User: The target is ADP-ribosylglycohydrolase from Eubacteriales.

Target sequence: MAISRQSAYRGCLLGLAVGDAMGYTVDNRSWQEIQEDYGPNGLLGYDLVNGYADVTSYTQLAAFTCNGLLFGMTRGQLSGKMAPYIKYIEMSSREWAASQRSWGRPKSCYCWLLRRPELCRRHCMDTRMLDTLSREAPSSLESPVNNYSDPAGLTAAVGVGLFYHKDRMDWREMARLGAEAVALTHGSPTAFLTGAVLTHIISLLIRHPGAPLKKVFLAAVDAMKDQFGHQYSQAFDIATLVRHAVTYASAPDIRPVEVMEQLKCENAAQALAGAVYTCLVAEDDFDRAMIVAVNHSGRSAAVGALVGAVLGLRLGEEALPEFYIECLEPAETLRELADDMDTGCPMAQGNKLFDLDWDYKYRSGGQ

Starting binder: MKSAEAIRKQAKMKVHLVRKFPDKKEAMKELAKELNEVLAELKASGDPEYEEVIREIEEMLEELEKEINS

Backbone model:
Amino acid sequence: MAISRQSAYRGCLLGLAVGDAMGYTVDNRSWQEIQEDYGPNGLLGYDLVNGYADVTSYTQLAAFTCNGLLFGMTRGQLSGKMAPYIKYIEMSSREWAASQRSWGRPKSCYCWLLRRPELCRRHCMDTRMLDTLSREAPSSLESPVNNYSDPAGLTAAVGVGLFYHKDRMDWREMARLGAEAVALTHGSPTAFLTGAVLTHIISLLIRHPGAPLKKVFLAAVDAMKDQFGHQYSQAFDIATLVRHAVTYASAPDIRPVEVMEQLKCENAAQALAGAVYTCLVAEDDFDRAMIVAVNHSGRSAAVGALVGAVLGLRLGEEALPEFYIECLEPAETLRELADDMDTGCPMAQGNKLFDLDWDYKYRSGGQ
Amino acid sequence: MKSAEAIRKQAKMKVHLVRKFPDKKEAMKELAKELNEVLAELKASGDPEYEEVIREIEEMLEELEKEINS
Repeated sequence: MAISRQSAYRGCLLGLAVGDAMGYTVDNRSWQEIQEDYGPNGLLGYDLVNGYADVTSYTQLAAFTCNGLLFGMTRGQLSGKMAPYIKYIEMSSREWAASQRSWGRPKSCYCWLLRRPELCRRHCMDTRMLDTLSREAPSSLESPVNNYSDPAGLTAAVGVGLFYHKDRMDWREMARLGAEAVALTHGSPTAFLTGAVLTHIISLLIRHPGAPLKKVFLAAVDAMKDQFGHQYSQAFDIATLVRHAVTYASAPDIRPVEVMEQLKCENAAQALAGAVYTCLVAEDDFDRAMIVAVNHSGRSAAVGALVGAVLGLRLGEEALPEFYIECLEPAETLRELADDMDTGCPMAQGNKLFDLDWDYKYRSGGQ
Repeated sequence: MKSAEAIRKQAKMKVHLVRKFPDKKEAMKELAKELNEVLAELKASGDPEYEEVIREIEEMLEELEKEINS
């Protein structure tokens, strides 16, 4: 049964937010500590402290990456001139980083999401990523400024994956842009090559919604290895981890938490491997996928966000249980953003269309 | 203590999700224990705000016990 592209786009961003919010409550805790706090079976759904499920930088960074890409697209379509897309992702990431600091938003404001407090509340406690984005000279794929390999920047690659389908950019350009987006904050090839894989997975699922997940995952890692393996030995290590995850998903009678503990889910590649395993063992059950994704000693918010994005995209918005969505403060804003990503800029030099709402968001930055 | 609405949503979530475990009867027993502790706290508060959610959780527990024993 085919789902609409709108449902898939909404499912991706909403699912990412669900996994982020659920995983956040147990992030940076050992499996033993999770069991002590929530019982022997771990966390079951959100822990609703304030009546809302709080999203974190995983959701925010994905959303701001989308905002930057649509801003760049709009500029290119209206003027015929634009910088490379990575410059617009850099712009939006810097504006997001400014929102995470107490001195307020930047003087120049291009992202309309800065007017949506539900997506720019201060949630990024790791100042390393914010410091990297505050540099005058940005970190890049060609000139990384650190060696961070953790998954905190990975969800920017989801935004890139949602942006590209067959008619805009070939897969090599798209995968490279996914790597470039992650390299803005994380200079280890372990992190930015995982970003290339994640972008490719998202793009493949959009273009081939019926494709078996196993084939999608393996195709994406093989493509990354072919594209980057000559330059970066980490490409082989990432591919090996993903293949281990695929193998574990076929093993009967091993408990999911034992697999997630063996995969560790601490660095970006390990988090992706955990997400691959989870998607394969729970591919048609979003509820079970969330339970598997977050209940382990690793980066539960990262794995939750990645699984939520992939399965949300695959299953569509209607497959996400209402009780997850009704607790998400930014749900309406994420739907709006997902719809914009699906439709793209309606205006161009060569047409007479004017869209007031689009112009307000993606020309004026909501000013 | 959380609002009645937050407690209601969280209890409903947990009751739905506990059935996703392979050893779901054992998970249901643990959840029943947890919900009885929540009930004890809500009843001890004496706050009329919680009267309806207390009843709802009691109904959830009855349903869980049926499934545990089936």

All structures and binding outcomes here are computed predictions, with no measurements behind them.

In the first round, would K2V+A6R be expected to raise or lower binding to the target?

Advisor: Lower it, most likely. In the starting binder, loop residue Lys2 forms a salt bridge with target Asp47, while Ala6 in helix 1 grazes target Leu48 and Gly51. The variant cannot be placed reliably on the target. Valine cannot form that bridge, and arginine may crowd its neighbours, but either replacement could be responsible.

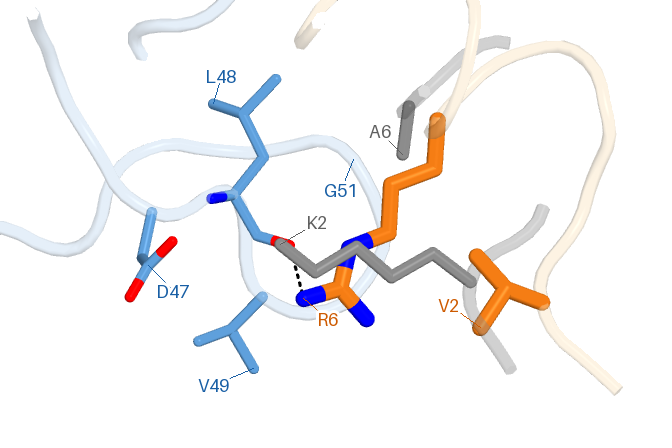
K2V+A6R, with old side chains gray, new ones orange, and target Asp47, Leu48, Val49 and Gly51 blue. Here and below, any dashes link polar atoms that lie close in one sampled model; the text follows the consensus of the predictions, so the two can differ.

User: Is the F21E variant a poorer binder than the parent sequence?

Advisor: Yes, it is predicted to be poorer. Binder Phe21, in the loop after helix 1, rests against target Asn41, Leu44 and Ile291. Glutamate only brushes Leu44, and the binder shifts, trading Lys2's salt bridge for one between its Lys12 and target Glu326. This largely hydrophobic patch probably suits an aromatic ring better than a charge.

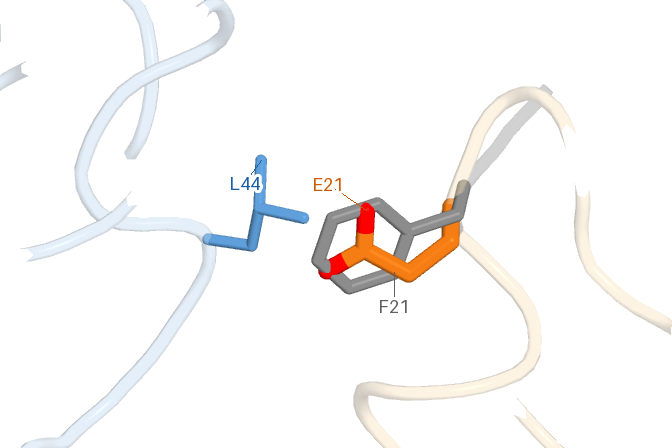
F21E beside target Leu44, with the old binder laid onto the new pose.

User: Would K2E+V18T make a stronger or a weaker candidate?

Advisor: Much weaker, the prediction suggests. No dependable binding arrangement emerges. Glutamate replaces the binder lysine that pairs with target Asp47, plausibly turning attraction into repulsion. Binder Val18 in helix 1 has no consistent target contact, but threonine could unsettle the helix, so the blame cannot be assigned.

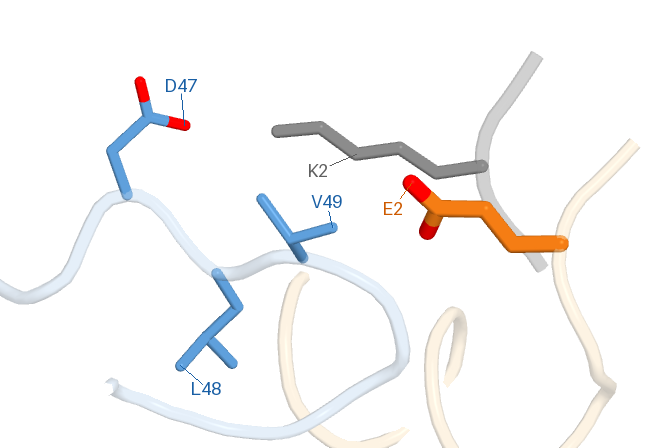
K2E near target Asp47, Leu48 and Val49.

User: How would M13F change the binder's engagement with the target?

Advisor: It greatly weakens predicted engagement. Binder Met13 in helix 1 nestles among target Gly45, Tyr46, Leu48 and Phe323, and with phenylalanine the binder's placement becomes uncertain. Both residues are hydrophobic, so shape probably matters: a flexible chain can bend into a space that a rigid ring cannot.

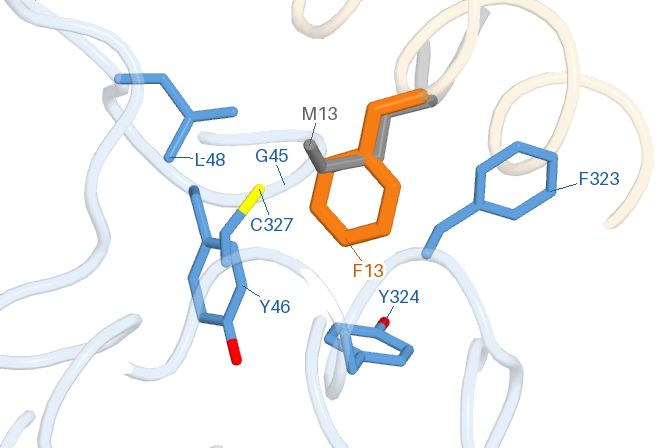
M13F among target Gly45, Tyr46, Leu48, Phe323, Tyr324 and Cys327.

User: If E41K were made, would binding suffer?

Advisor: No, binding is expected to improve. Neither glutamate nor lysine at binder position 41, in helix 2, keeps in contact with the target, although binder Gln10 now leans on target Leu48. The charge reversal might suit this acidic site from a distance, but the contacts give no direct explanation. E41K joins the parent sequence.

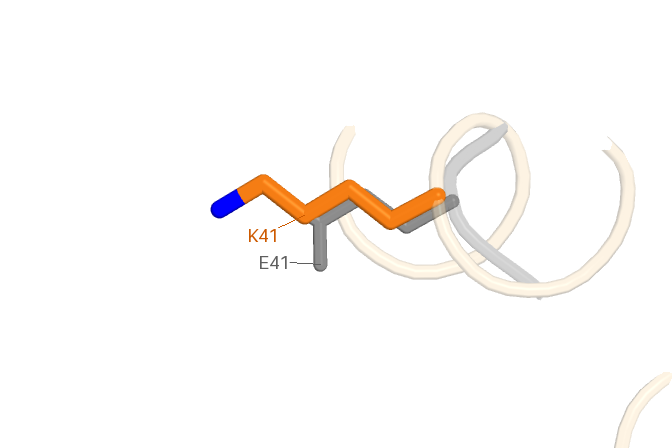
E41K, with no target residue close enough to draw.

User: Relative to this new parent sequence, would A32I+L61I raise or lower binding?

Advisor: Raise it, according to the prediction. Binder positions 32 in helix 2 and 61 in helix 3 make no lasting target contact before or after. Elsewhere, binder Lys20 gains contact with target Arg288. The isoleucines may adjust how the helices fit together, though their separate effects are unknown. Both are carried forward.

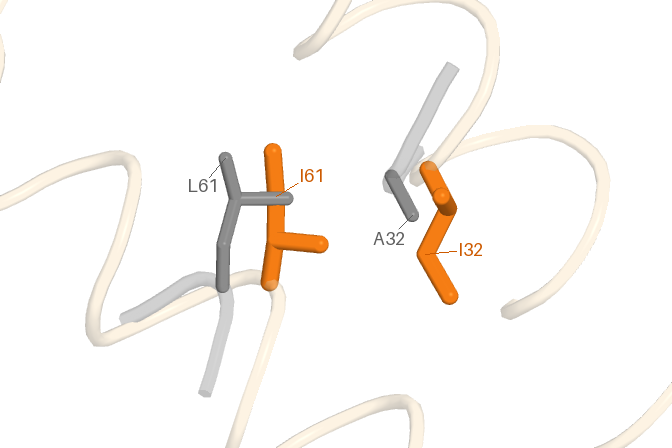
A32I+L61I, with no target residue near enough to show.

User: Is the M13F+K20R variant a poorer binder than the parent sequence?

Advisor: Yes, far poorer as modelled. In helix 1 of the parent sequence, Met13 touches target Gly45, Tyr46 and Phe323, while Lys20 forms salt bridges with target Asp285 and Asp287 and lies against Arg288. The variant finds no convincing position. Arginine keeps the positive charge, and M13F was already damaging alone, so phenylalanine may be enough to explain this.

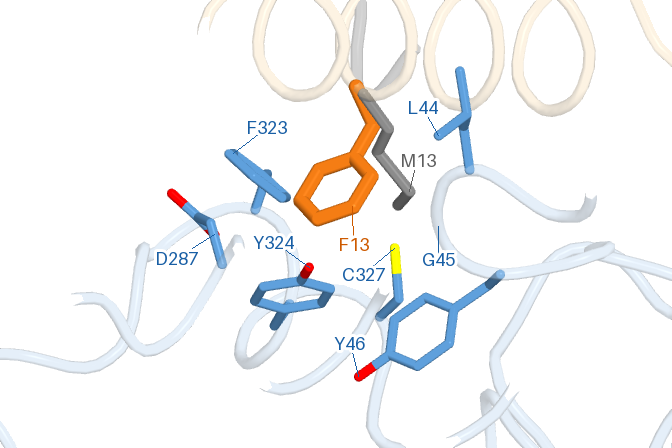
M13F near target Gly45, Tyr46 and Phe323, with the variant laid onto the earlier design's pose.

User: Would M13F alone, on the current parent sequence, be a stronger or a weaker candidate?

Advisor: Much weaker, by prediction. Methionine's fit against target Gly45, Tyr46 and Phe323 again gives way to an uncertain complex. The damage therefore does not require K20R, and the replacements adopted so far do not appear to make room for the ring.

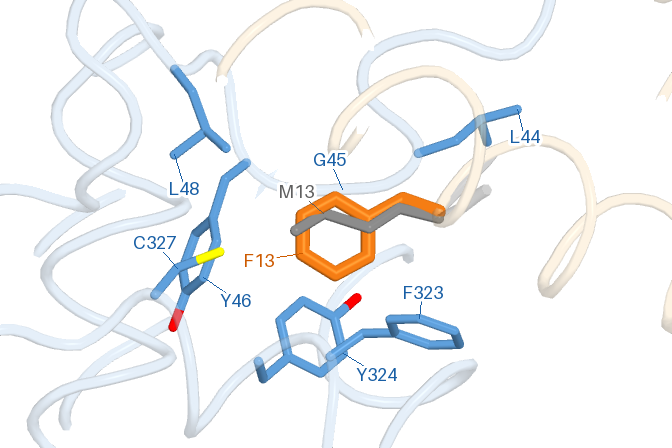
M13F surrounded by target Leu44, Gly45, Tyr46, Leu48 and Phe323.

User: How would Q10E change engagement?

Advisor: It strengthens modelled engagement. Binder Gln10 in helix 1 hydrogen-bonds to the backbone of target Tyr46 and touches Asp47 and Leu48. Glutamate stays against Leu48 and bonds to that residue's backbone instead, while binder Val18 gains contact with target Leu44. A carboxylate is a good acceptor for a backbone NH, which may outweigh the like charge of nearby target Asp47. Q10E enters the parent sequence.

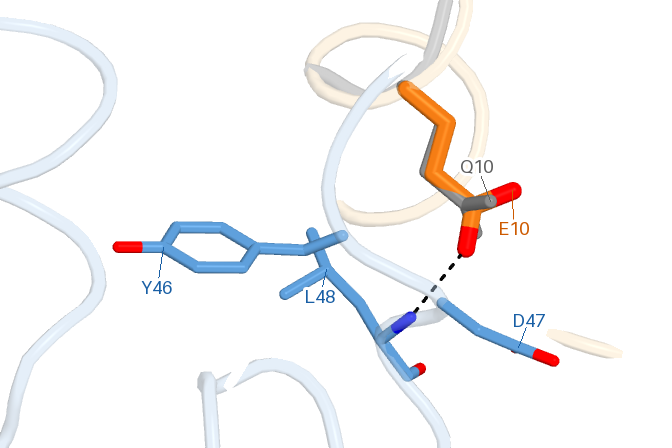
Q10E beside target Tyr46, Asp47 and Leu48.

User: If K20R+F21S were made, would binding suffer?

Advisor: Yes, predicted binding suffers badly. Binder Arg20 keeps the salt bridge to target Asp287 but leaves Asp285 and Arg288, instead touching Leu44 and hydrogen-bonding to its backbone. Binder Ser21 loses the ring's hold on target Asn41, Leu44 and Ile291. The binder shifts, gaining contacts at target Asn50 and Gly51 but losing the bridge to Asp47. Removing the ring probably contributes, given F21E, but this round isolates neither replacement.

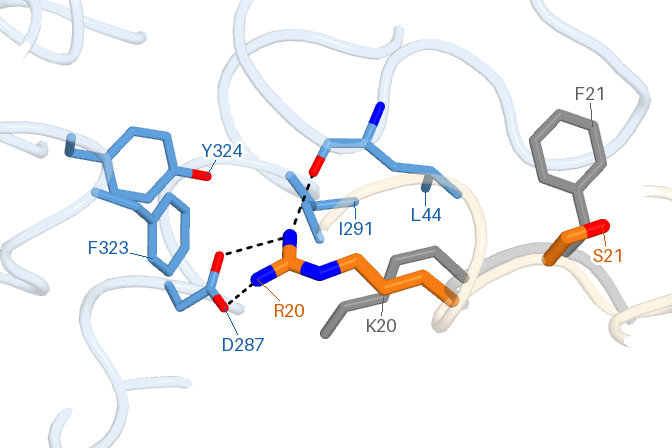
K20R+F21S near target Leu44, Asp287 and Ile291, with the old binder laid onto the new pose.

User: Would A6D be expected to raise or lower binding?

Advisor: Neither; computed binding stays about the same. Binder Ala6 only skims target Leu48, whereas aspartate sits against it and hydrogen-bonds to the backbones of target Asn50 and Gly51. Binder Lys2 and Pro22 also gain contacts, with target Leu48 and Arg288 respectively. The cost of stripping water from the new charge may cancel these gains. A6D is not kept.

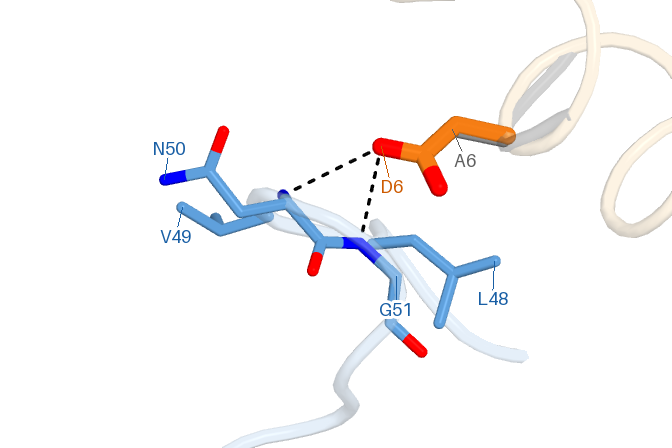
A6D beside target Leu48, Val49, Asn50 and Gly51.

User: Is the E10Y variant a poorer binder than the parent sequence?

Advisor: Yes, it is expected to be much poorer. Binder Glu10 touches target Leu48 and bonds to its backbone, but with tyrosine no trustworthy placement appears. The bulky ring probably cannot meet this loop as the slimmer glutamate and glutamine do.

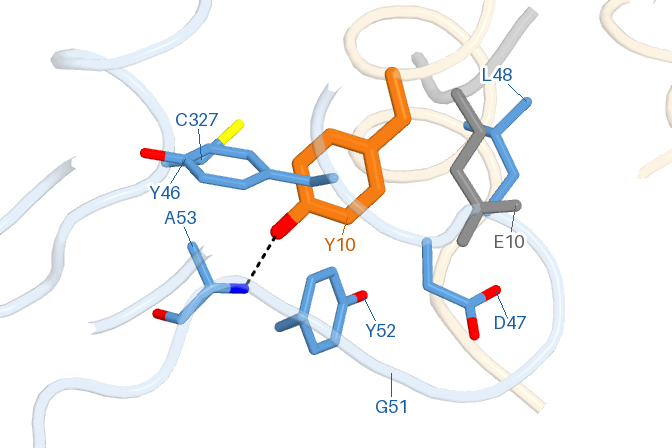
E10Y near target Tyr46, Asp47, Leu48, Gly51 and Tyr52.

User: Would E10D be a stronger or a weaker candidate?

Advisor: Far weaker, it seems from the prediction. Binder Asp10 just grazes target Tyr46, and the bond to Leu48 disappears. The binder also loses Lys2's bridge to target Asp47 and Lys9's contact with Leu48, while its Leu17 trades target Ile291 for Phe323. Aspartate has the same charge but is one carbon shorter, suggesting that reach matters here.

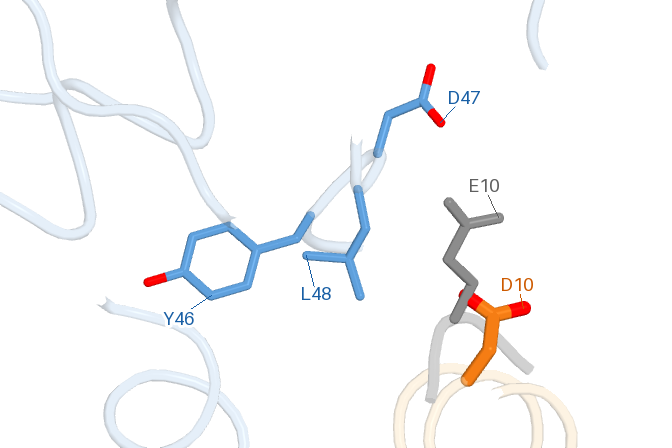
E10D beside target Tyr46, Asp47 and Leu48.

User: How would M13W+L31N change engagement?

Advisor: It sharply weakens computed engagement. Binder Trp13 keeps methionine's partners, adds target Leu48 and Tyr324, and hydrogen-bonds to the Tyr46 backbone. However, the binder shifts, losing Lys2's salt bridge and Lys9's contact with target Leu48. In helix 2, Asn31 loses leucine's faint touch on target Asn41. The large ring may displace the binder, or the polar asparagine may loosen its fold; this round cannot separate them.

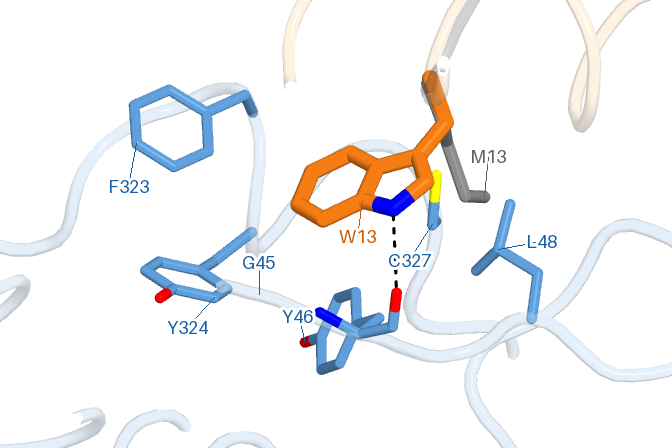
M13W among target Gly45, Tyr46, Leu48, Phe323 and Tyr324, with the old binder laid onto the new pose.

User: If K14I were made, would binding suffer?

Advisor: Yes, it is predicted to suffer severely. Binder Lys14 in helix 1 lies against target Leu44, and the isoleucine variant has no well-defined position on the target. Lysine's long, flexible stem can cover a leucine while keeping its charge in water. Isoleucine branches near the backbone and may fit poorly despite being more hydrophobic.

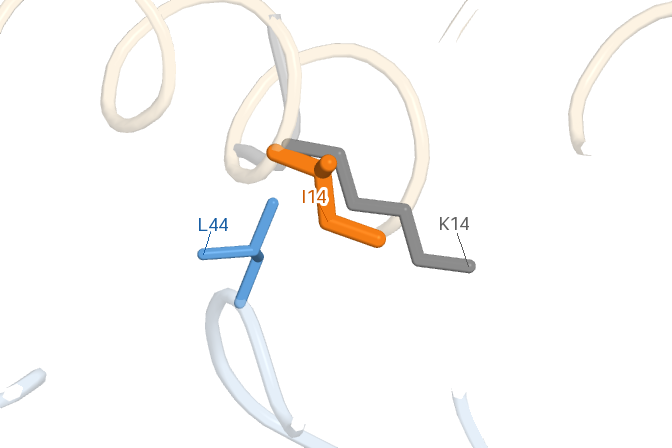
K14I beside target Leu44, with the variant laid onto the earlier design's pose.

User: Would E34A be expected to raise or lower binding?

Advisor: Neither; predicted binding is essentially unchanged. Binder Glu34 in helix 2 has only a glancing contact with target Tyr38, which alanine gives up. That contact probably contributes little, and the parent sequence stays as it is.

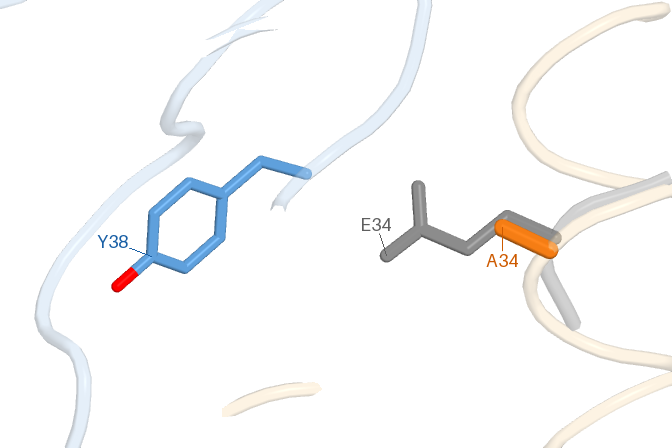
E34A near target Tyr38.

User: Which design comes out best overall?

Advisor: The one carrying Q10E+A32I+E41K+L61I. It is predicted to bind far better than the starting design, with a confidently modelled interface.

Final sequence: MKSAEAIRKEAKMKVHLVRKFPDKKEAMKELIKELNEVLAKLKASGDPEYEEVIREIEEMIEELEKEINS

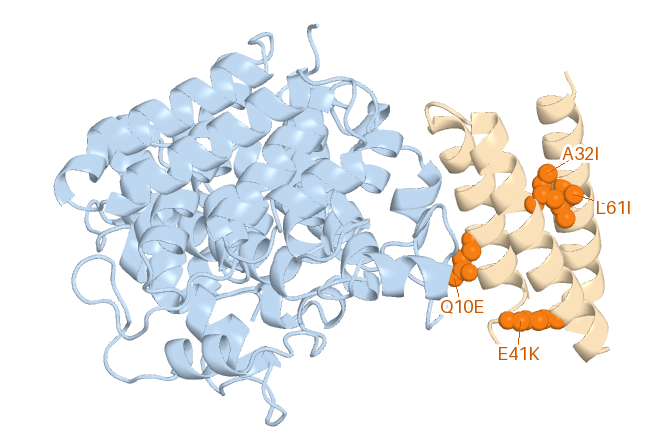
The whole final complex, with the target pale blue, the binder pale orange, and the side chains of Q10E+A32I+E41K+L61I as orange spheres.

User: What does this target want from a binder?

Advisor: The predictions favor an interface carried by binder helix 1 and the loop after it. Its hydrophobic centre uses flexible Met13 against target Gly45, Tyr46 and Phe323, with Leu17 and aromatic Phe21 against target Leu44 and Ile291. Binder Lys14 and Val18 also cover Leu44.

Around that centre, they favor glutamate at binder position 10, long enough to reach the backbone of target Leu48. Positive side chains meet the target's acids: Lys2 pairs with Asp47, and Lys20 with Asp285 and Asp287, though neither lysine is replaced alone. Binder His16 hydrogen-bonds to target Asp287 but, like Leu17, is never varied. Away from the interface, the predictions favor binder Lys41 and the Ile32 and Ile61 pair.

They disfavor phenylalanine, and possibly other rings, at binder position 13, a shorter or bulkier side chain at 10, isoleucine at 14, and polar replacements for Phe21. Extra contacts alone, as with Asp6, do not guarantee better predicted binding.